Engineer: The target is a PARP catalytic domain-containing protein from Otophysi: FIMWAEDDLGPPGVPSLESRSEPAEGKVYRMYHGTSRSAAESIMAHGFSQSADGMLGRGVYLSRDLNKASRYPLNLPENQRVVLRVKVNVGRVKKIDRQGHPLQRSWHDHGYDTAWCPPECGMVPSGLEEDCVWDPNRIQVIDVKPKIQDPYVKI

The starting nanobody, numbered sequentially along its chain, is: QVQLQESGGGLVQAGGSLRLSCAASGSISSSDSMGWYRQAPGKEREFVAGIVGDGLTAYADSVKGRFTISRDNAKNTVYLQMNSLKPEDTAVYYCAVRRSLSQFGPFKNPGSMDYWGQGTQVTVSS

The two are predicted to dock like this:
């Protein structure tokens, strides 16, 4: 098993954020979404769907951490997982940095477009950061990361 | 500045097959997305198939299982293999490219595409 290394910079003009940095309001950032191949195909065709549940409530769950995203979905073997690299217009961002935060599941009702859970704040067992984006239209798939290659699929 | 040229359209009987090709001139990155769209008379242009980079594909529900998109990065060419053609597949088929840094949106939204070809007619007779 070879650790999937983070791609260096990707395309110009889409910055990535270090996991400890709060996203700036209204900016566009590179993030990752781990999923199955069939779900990824549907996302590319039709767009993301909100998860109805999750630690930060309803929304689309993304991570700035490539290694975290590569572990999802947890119920699939690694060779059936796909990581989508996306760009996200984060809009208004709310930091949710503890379990029981008053806006933990209601941040969108209070005018926020993205909730951000910093790393090592006691909310996720892994200690890794998490972003939850309410409006799927803020998210665009730009490629598959890493290039999960089938060396026998060529033209 | 990217120019796209479709070829391979024509008249075919229902149940038949066609293969469309789209050659791109200019600089195309392997991270750019390419897709096929179609427009029947009096209808809006609709998504048919798309490919992100050189690996991940997506299809409209109406063509899934019958059409296959593929890409040859060395030739800057995308292909659409169309099998089990039906009269409702009759349309002008357009090739399109989206830069990886361009507008937001899934493939079903044609406005997300940056460059368009001139189109090639596919006519499926019953």
């Amino acid at each position: 098993f070879i650790m999937w290394a983070e791609d260096d910079l990707g395309p110009p003009g889409v910055p990535s954020l270090e996991s400890r940095s709060e996203p700036a309001e209204g900016k566009v950032y590179r993030m990752y979404h781990g999923t199955s191949r069939s779900a990824a195909e549907s996302i590319m065709a039709h767009g993301f769907s909100q998860s109805a549940d999750g630690m930060l409530g309803r929304g689309v769950y993304l991570s700035r951490d490539l290694n975290k995203a590569s572990r999802y979905p947890l119920n699939l073997p690694e060779n059936q997982r796909v990581v989508l690299r996306v760009k996200v217009n984060v809009g208004r961002v709310k930091k949710i940095d503890r379990q029981g935060h008053p806006l933990q599941r209601s941040w969108h009702d209070h005018g926020y477009d993205t909730a951000w859970c910093p790393p090592e704040c006691g909310m996720v067992p892994s200690g890794l950061e998490e972003d939850c984006v309410w409006d799927p239209n803020r998210i665009q798939v730009i490629d598959v990361k890493p290039k999960i290659q089938d060396p026998y699929v060529k033209i | 500045q990217v120019q796209l040229q479709e070829s391979g359209g024509g008249l075919v009987q229902a149940g038949g097959s066609l293969r469309l090709s789209c050659a791109a001139s200019g600089s195309i990155s392997s991270s750019d997305s390419m897709g096929w769209y179609r427009q029947a008379p009096g209808k809006e242009r609709e998504f048919v198939a798309g490919i992100v980079g050189d690996g991940l594909t997506a299809y409209a529900d109406s063509v899934k299982g019958r059409f296959t998109i593929s890409r040859d990065n060395a030739k800057n060419t995308v292909y659409l293999q169309m099998n089990s053609l039906k009269p409702e597949d009759t349309a002008v088929y357009y090739c399109a490219v989206r830069r990886s840094l361009s507008q937001f949106g899934p493939f079903k939204n044609p406005g997300s595409m940056d460059y368009w070809g001139q189109g090639t007619q596919v006519t499926v007779s019953s």

Analyst: Every structure and effect on binding here comes from computational prediction, not measurement.

Engineer: Would A58V, in the binder's CDR2, disrupt binding?

Analyst: Yes, predicted binding suffers. A58 rests against target M44 and A45, and with valine the binder cannot be placed reliably. There may be too little room beside this helix for a branched side chain.

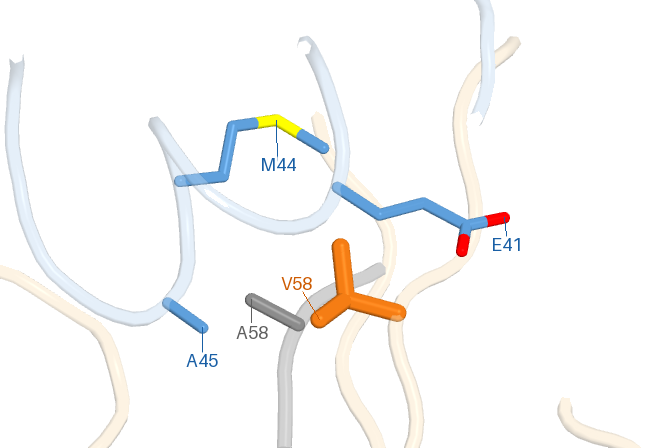
A58V is shown with the old side chain gray, the new one orange, and target E41, M44 and A45 blue. Only one of the repeated predictions is pictured each time, with dashes for its possible hydrogen bonds; a bond that most other predictions lack is treated as absent in the text.

Engineer: Does V52Y, also in CDR2, impair binding?

Analyst: Yes, modelled binding is severely impaired. V52 sits against target M44 and D143, whereas the mutant has no dependable docking position. The much larger ring probably crowds that spot.

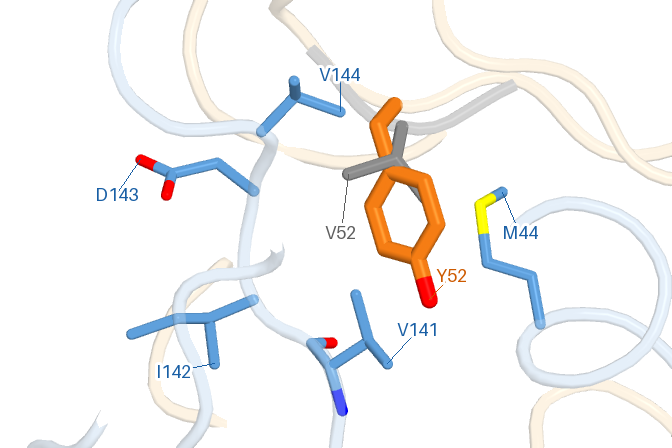
V52Y is overlaid on the earlier pose, beside target M44 and V141 to V144.

Engineer: What happens to affinity with V52F plus S102R in CDR3?

Analyst: Predicted affinity falls sharply. S102 only grazed target K87 while V52 lay against M44 and D143, and now no convincing complex forms. Crowding by another ring at 52 is plausible, but the arginine could contribute.

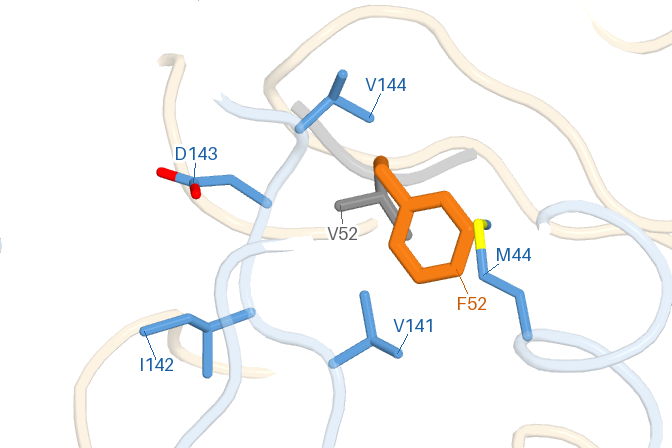
V52F is overlaid on the earlier pose, beside target M44 and V141 to V144.

Engineer: Do Q103T and F104W in CDR3 bring stronger binding than the starting design's?

Analyst: Yes, stronger binding is predicted, and this mutant becomes the template. Position 103 trades a backbone hydrogen bond to target Q140 for light contact with K87 and Q140. W104 keeps phenylalanine's contacts with target V28, K87, I139 and Q140 and adds V88 and R138, losing N89 and its own bond to Q140. The broader ring may cover this surface better, though neither mutation is tested alone.

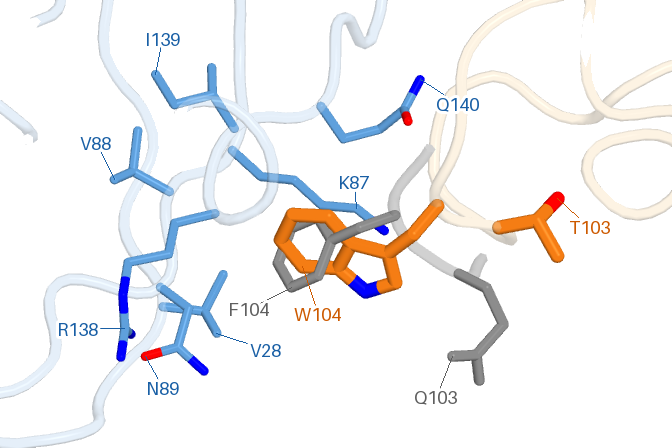
Q103T and F104W are shown with target V28, K87 to N89 and R138 to Q140.

Engineer: Would L56W in CDR2 disrupt binding?

Analyst: Yes, binding is expected to weaken. Tryptophan keeps target R37, M44 and V144, reaches V82 and I148, and hydrogen-bonds to the V144 backbone. However, it gives up leucine's contacts with A40 and E41, and binder V52 loses target D143. Fitting the helix may matter more than extra reach.

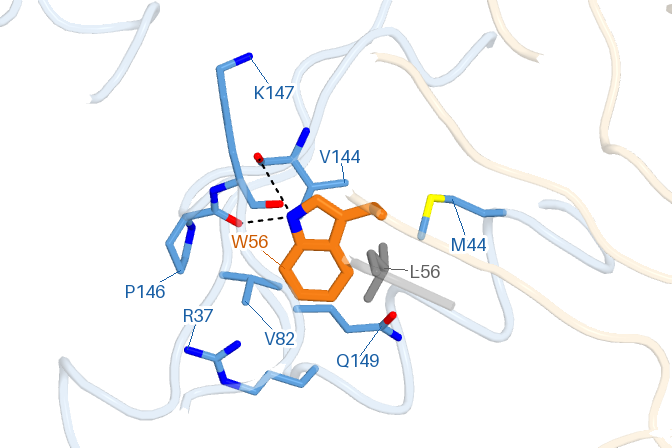
L56W is shown with target residues including R37, M44, V82 and V144.

Engineer: Do G53N and D54G in CDR2 impair binding?

Analyst: No, they improve predicted binding, and both enter the template. Neither position had a lasting contact before. Now N53 makes a backbone-to-backbone hydrogen bond with target V144, which G54 brushes, and binder F107 gains a similar bond with target A45. These main-chain gains suggest a better loop shape.

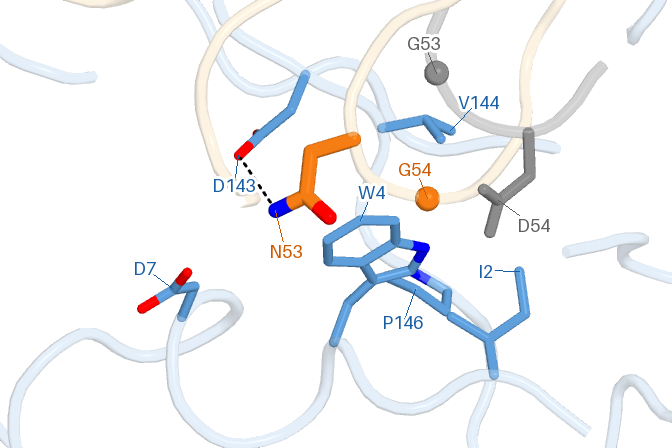
G53N and D54G are shown with target residues including W4, D143 and V144.

Engineer: What happens to affinity when K108S is introduced into CDR3?

Analyst: Computed affinity holds about steady, so the template keeps K108. Serine loses lysine's packing against target A45 and H46 but preserves the main-chain bond with A45 and adds another hydrogen bond to that backbone. Binder L101 also picks up target P12. The backbone seems to matter more here than the charge.

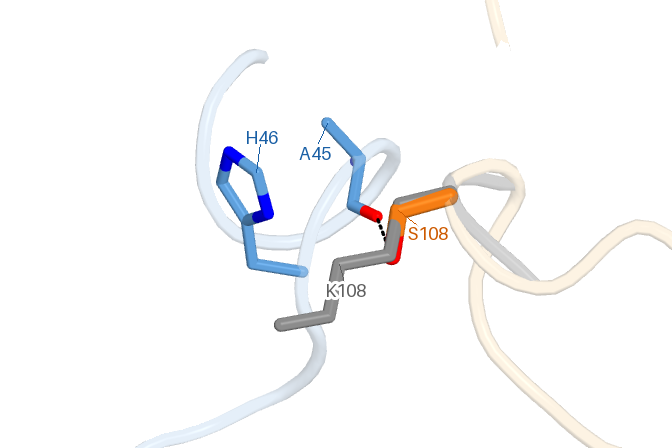
K108S is shown with target A45 and H46.

Engineer: Do R98M and P106L in CDR3 bring stronger binding than the template's?

Analyst: No, predicted binding weakens greatly. R98 hydrogen-bonded to the backbone of target V141 and P106 leaned on target H46, but the mutant's placement is uncertain. Losing either arginine's hydrogen bond or proline's rigidity could be responsible.

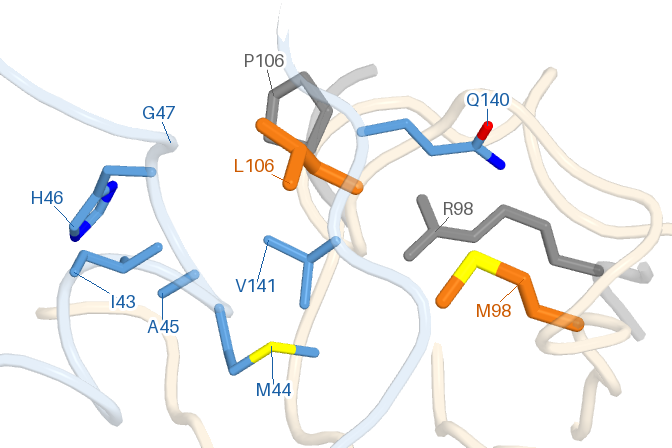
R98M and P106L are shown with target I43 to G47, Q140 and V141.

Engineer: Would S30T in CDR1 disrupt binding?

Analyst: No, modelled binding looks undisturbed, and the template stays as it is. Neither residue consistently reaches the target, so the extra methyl group probably has little to affect.

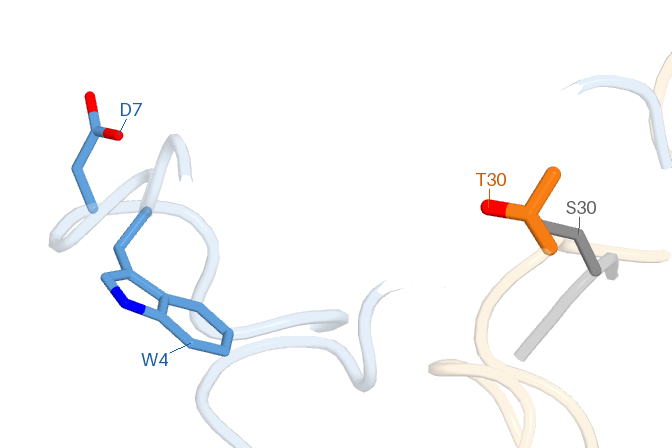
S30T is shown with target W4 and D7.

Engineer: Does G54D, restoring the original aspartate, impair binding?

Analyst: Yes, predicted binding is impaired. Aspartate makes fuller contact with target V144 than glycine does, but binder N53 exchanges its main-chain pairing with V144 for a different hydrogen bond to that backbone. Glycine therefore contributes when N53 is present, perhaps by allowing a turn that aspartate resists.

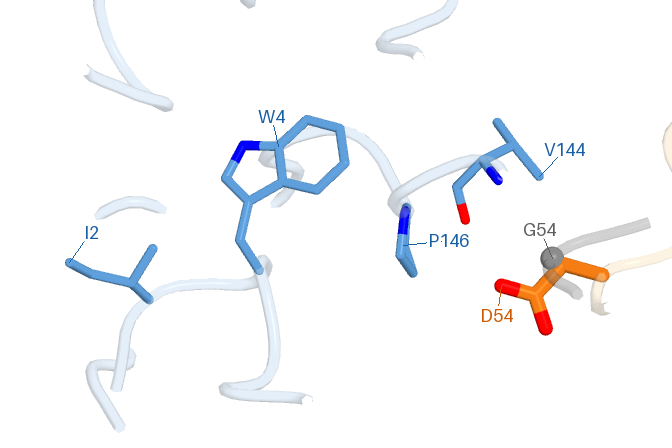
G54D is shown with target I2, W4, V144 and P146.

Engineer: What happens to affinity with N53L and T103D?

Analyst: Expected affinity drops steeply, and the binder shifts. Position 53 loses its backbone bond with target V144 and only skims D143 and V144. Position 103 loses the backbone bond it makes to target K87 in this template and just grazes Q140. Binder F107's bond with target A45 also goes. Either mutation could drive the shift.

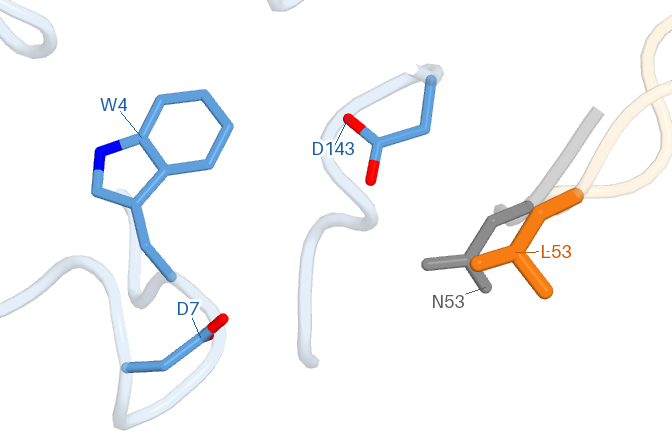
N53L is shown with target W4, D7 and D143.

Engineer: Does R98S strengthen binding over the template?

Analyst: No, computed binding weakens. Arginine's hydrogen bond to the target V141 backbone disappears, serine finds no regular partner, and binder F107 loses its bond with target A45. Serine is presumably too short to span the gap.

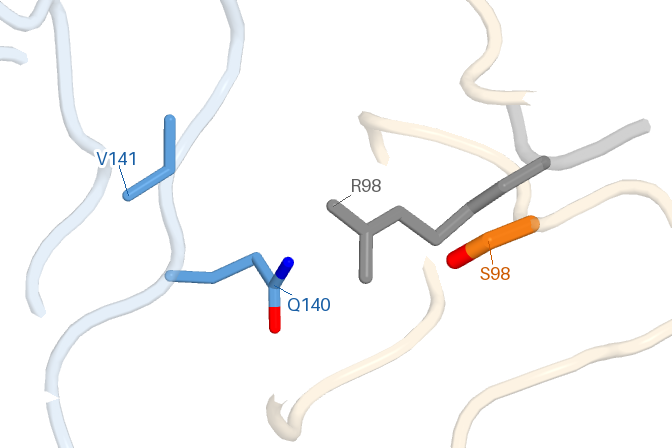
R98S is shown with target Q140 and V141.

Engineer: Would S31I in CDR1 with T57V in CDR2 disrupt binding?

Analyst: Yes, binding is predicted to suffer. Position 31 loses a faint contact with target I142, while 57 brushes target E41 and M44 as before. Binder F107 again loses its bond with target A45, but the small local changes do not reveal which mutation is responsible.

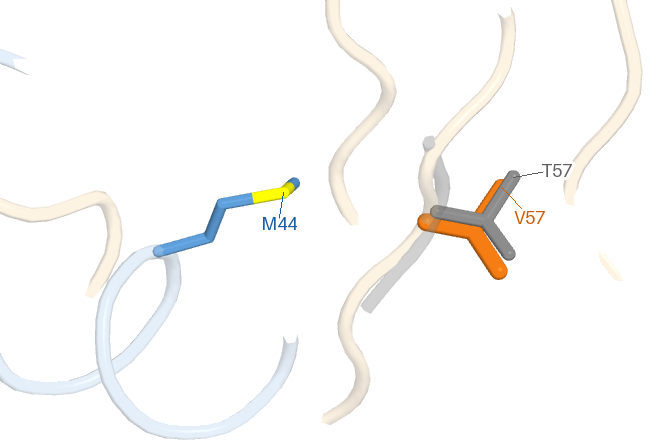
T57V is shown with target M44.

Engineer: Does N53L paired with T57M impair binding?

Analyst: Yes, modelled binding is impaired. Yet L53 retains the backbone bond with target V144, and M57, like threonine, only skims target E41 and M44. The contacts leave this loss unexplained.

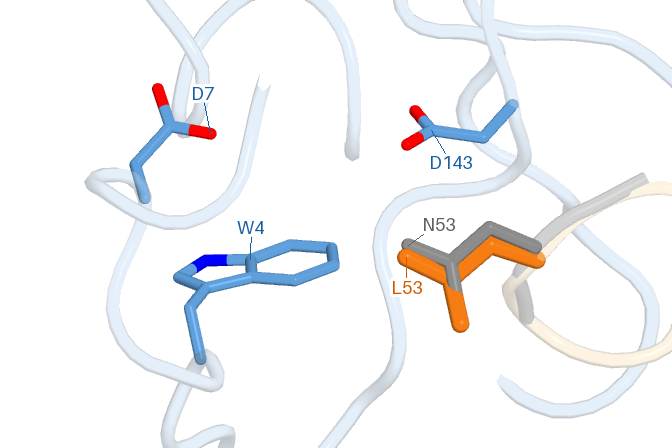
N53L is shown beside target W4, D7 and D143.

Engineer: What happens to affinity when G105S is introduced into CDR3?

Analyst: Predicted affinity rises, and S105 joins the template. Glycine's backbone bond to target Q140 goes, and serine has no stable contact of its own, but the binder repositions. Its W104 leaves target V28 and gains M44 and V141, and its K108 hydrogen-bonds to the target H46 backbone. Meanwhile, V52 loses target D143 and N53 loses its backbone bond with target V144. Serine probably acts indirectly, by restricting the loop's shape.

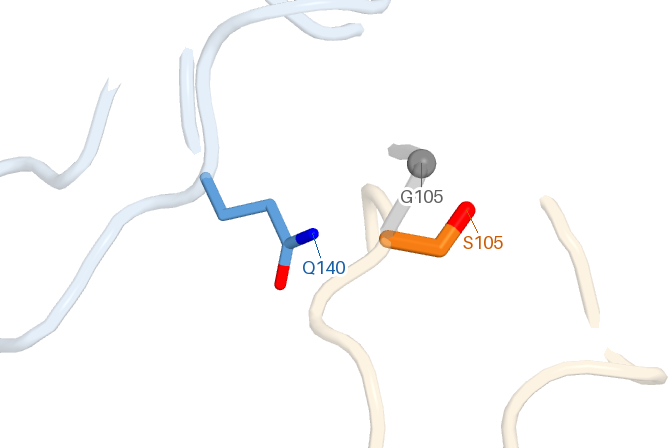
G105S is shown with target Q140.

Engineer: Do S100F and T103G in CDR3 bring stronger binding than the template's?

Analyst: No, predicted binding is far weaker. F100 meets target I142 where serine had no consistent contact, and position 103 still grazes target Q140. These contacts do not account for the drop, though a new ring or a flexible glycine might unsettle the loop.

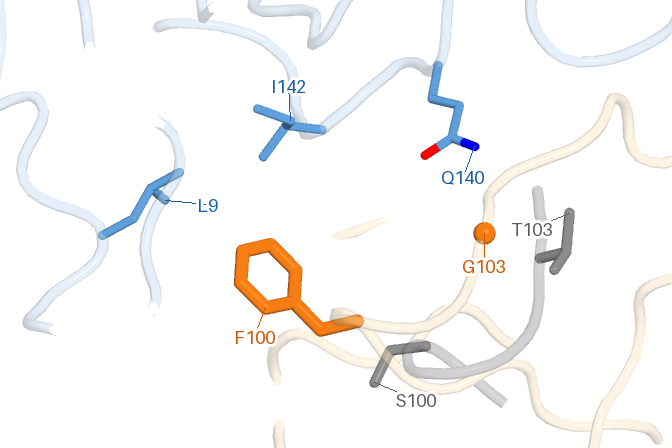
S100F and T103G are shown with target L9, Q140 and I142.

Engineer: Which design is best overall?

Analyst: The one carrying G53N, D54G, Q103T, F104W and G105S. It is predicted to bind far better than the start, with a confidently modelled interface: QVQLQESGGGLVQAGGSLRLSCAASGSISSSDSMGWYRQAPGKEREFVAGIVNGGLTAYADSVKGRFTISRDNAKNTVYLQMNSLKPEDTAVYYCAVRRSLSTWSPFKNPGSMDYWGQGTQVTVSS

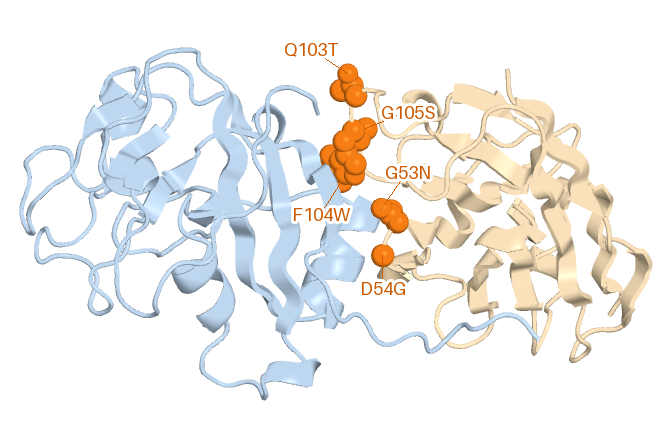
The whole final complex has the target pale blue, the binder pale orange, and side chains that differ from the start as orange spheres.

Engineer: What does this target want from a binder?

Analyst: The predictions favor hydrophobic cover around target M44 and A45, together with hydrogen bonds to the nearby backbone. In the binder's CDR2, that means compact V52, small A58, and L56 against target A40, E41, M44 and V144. Framework F47 adds contact with target A45, and framework S70 with target Y152.

In CDR3, they favor a large aromatic W104, introduced alongside T103, against target M44, Q140 and V141. P106 lies against target H46 and G47, while the backbones of F107 and K108 pair with target M44 and A45. The side chain at 108 seems less critical, since serine is tolerated in an earlier template.

They also favor serine at binder position 105, glycine at 54 beside N53, and arginine at 98, although 53, 54 and 98 were only varied before G105S moved the binder. They disfavor aromatic rings at 52, added bulk at 56 or 58, and aspartate at 54. N53L, P106L, T103D and T103G are suspect, but appear only in double mutants. Overall, the predictions favor preserving the fit around the M44 helix over reaching for extra contacts.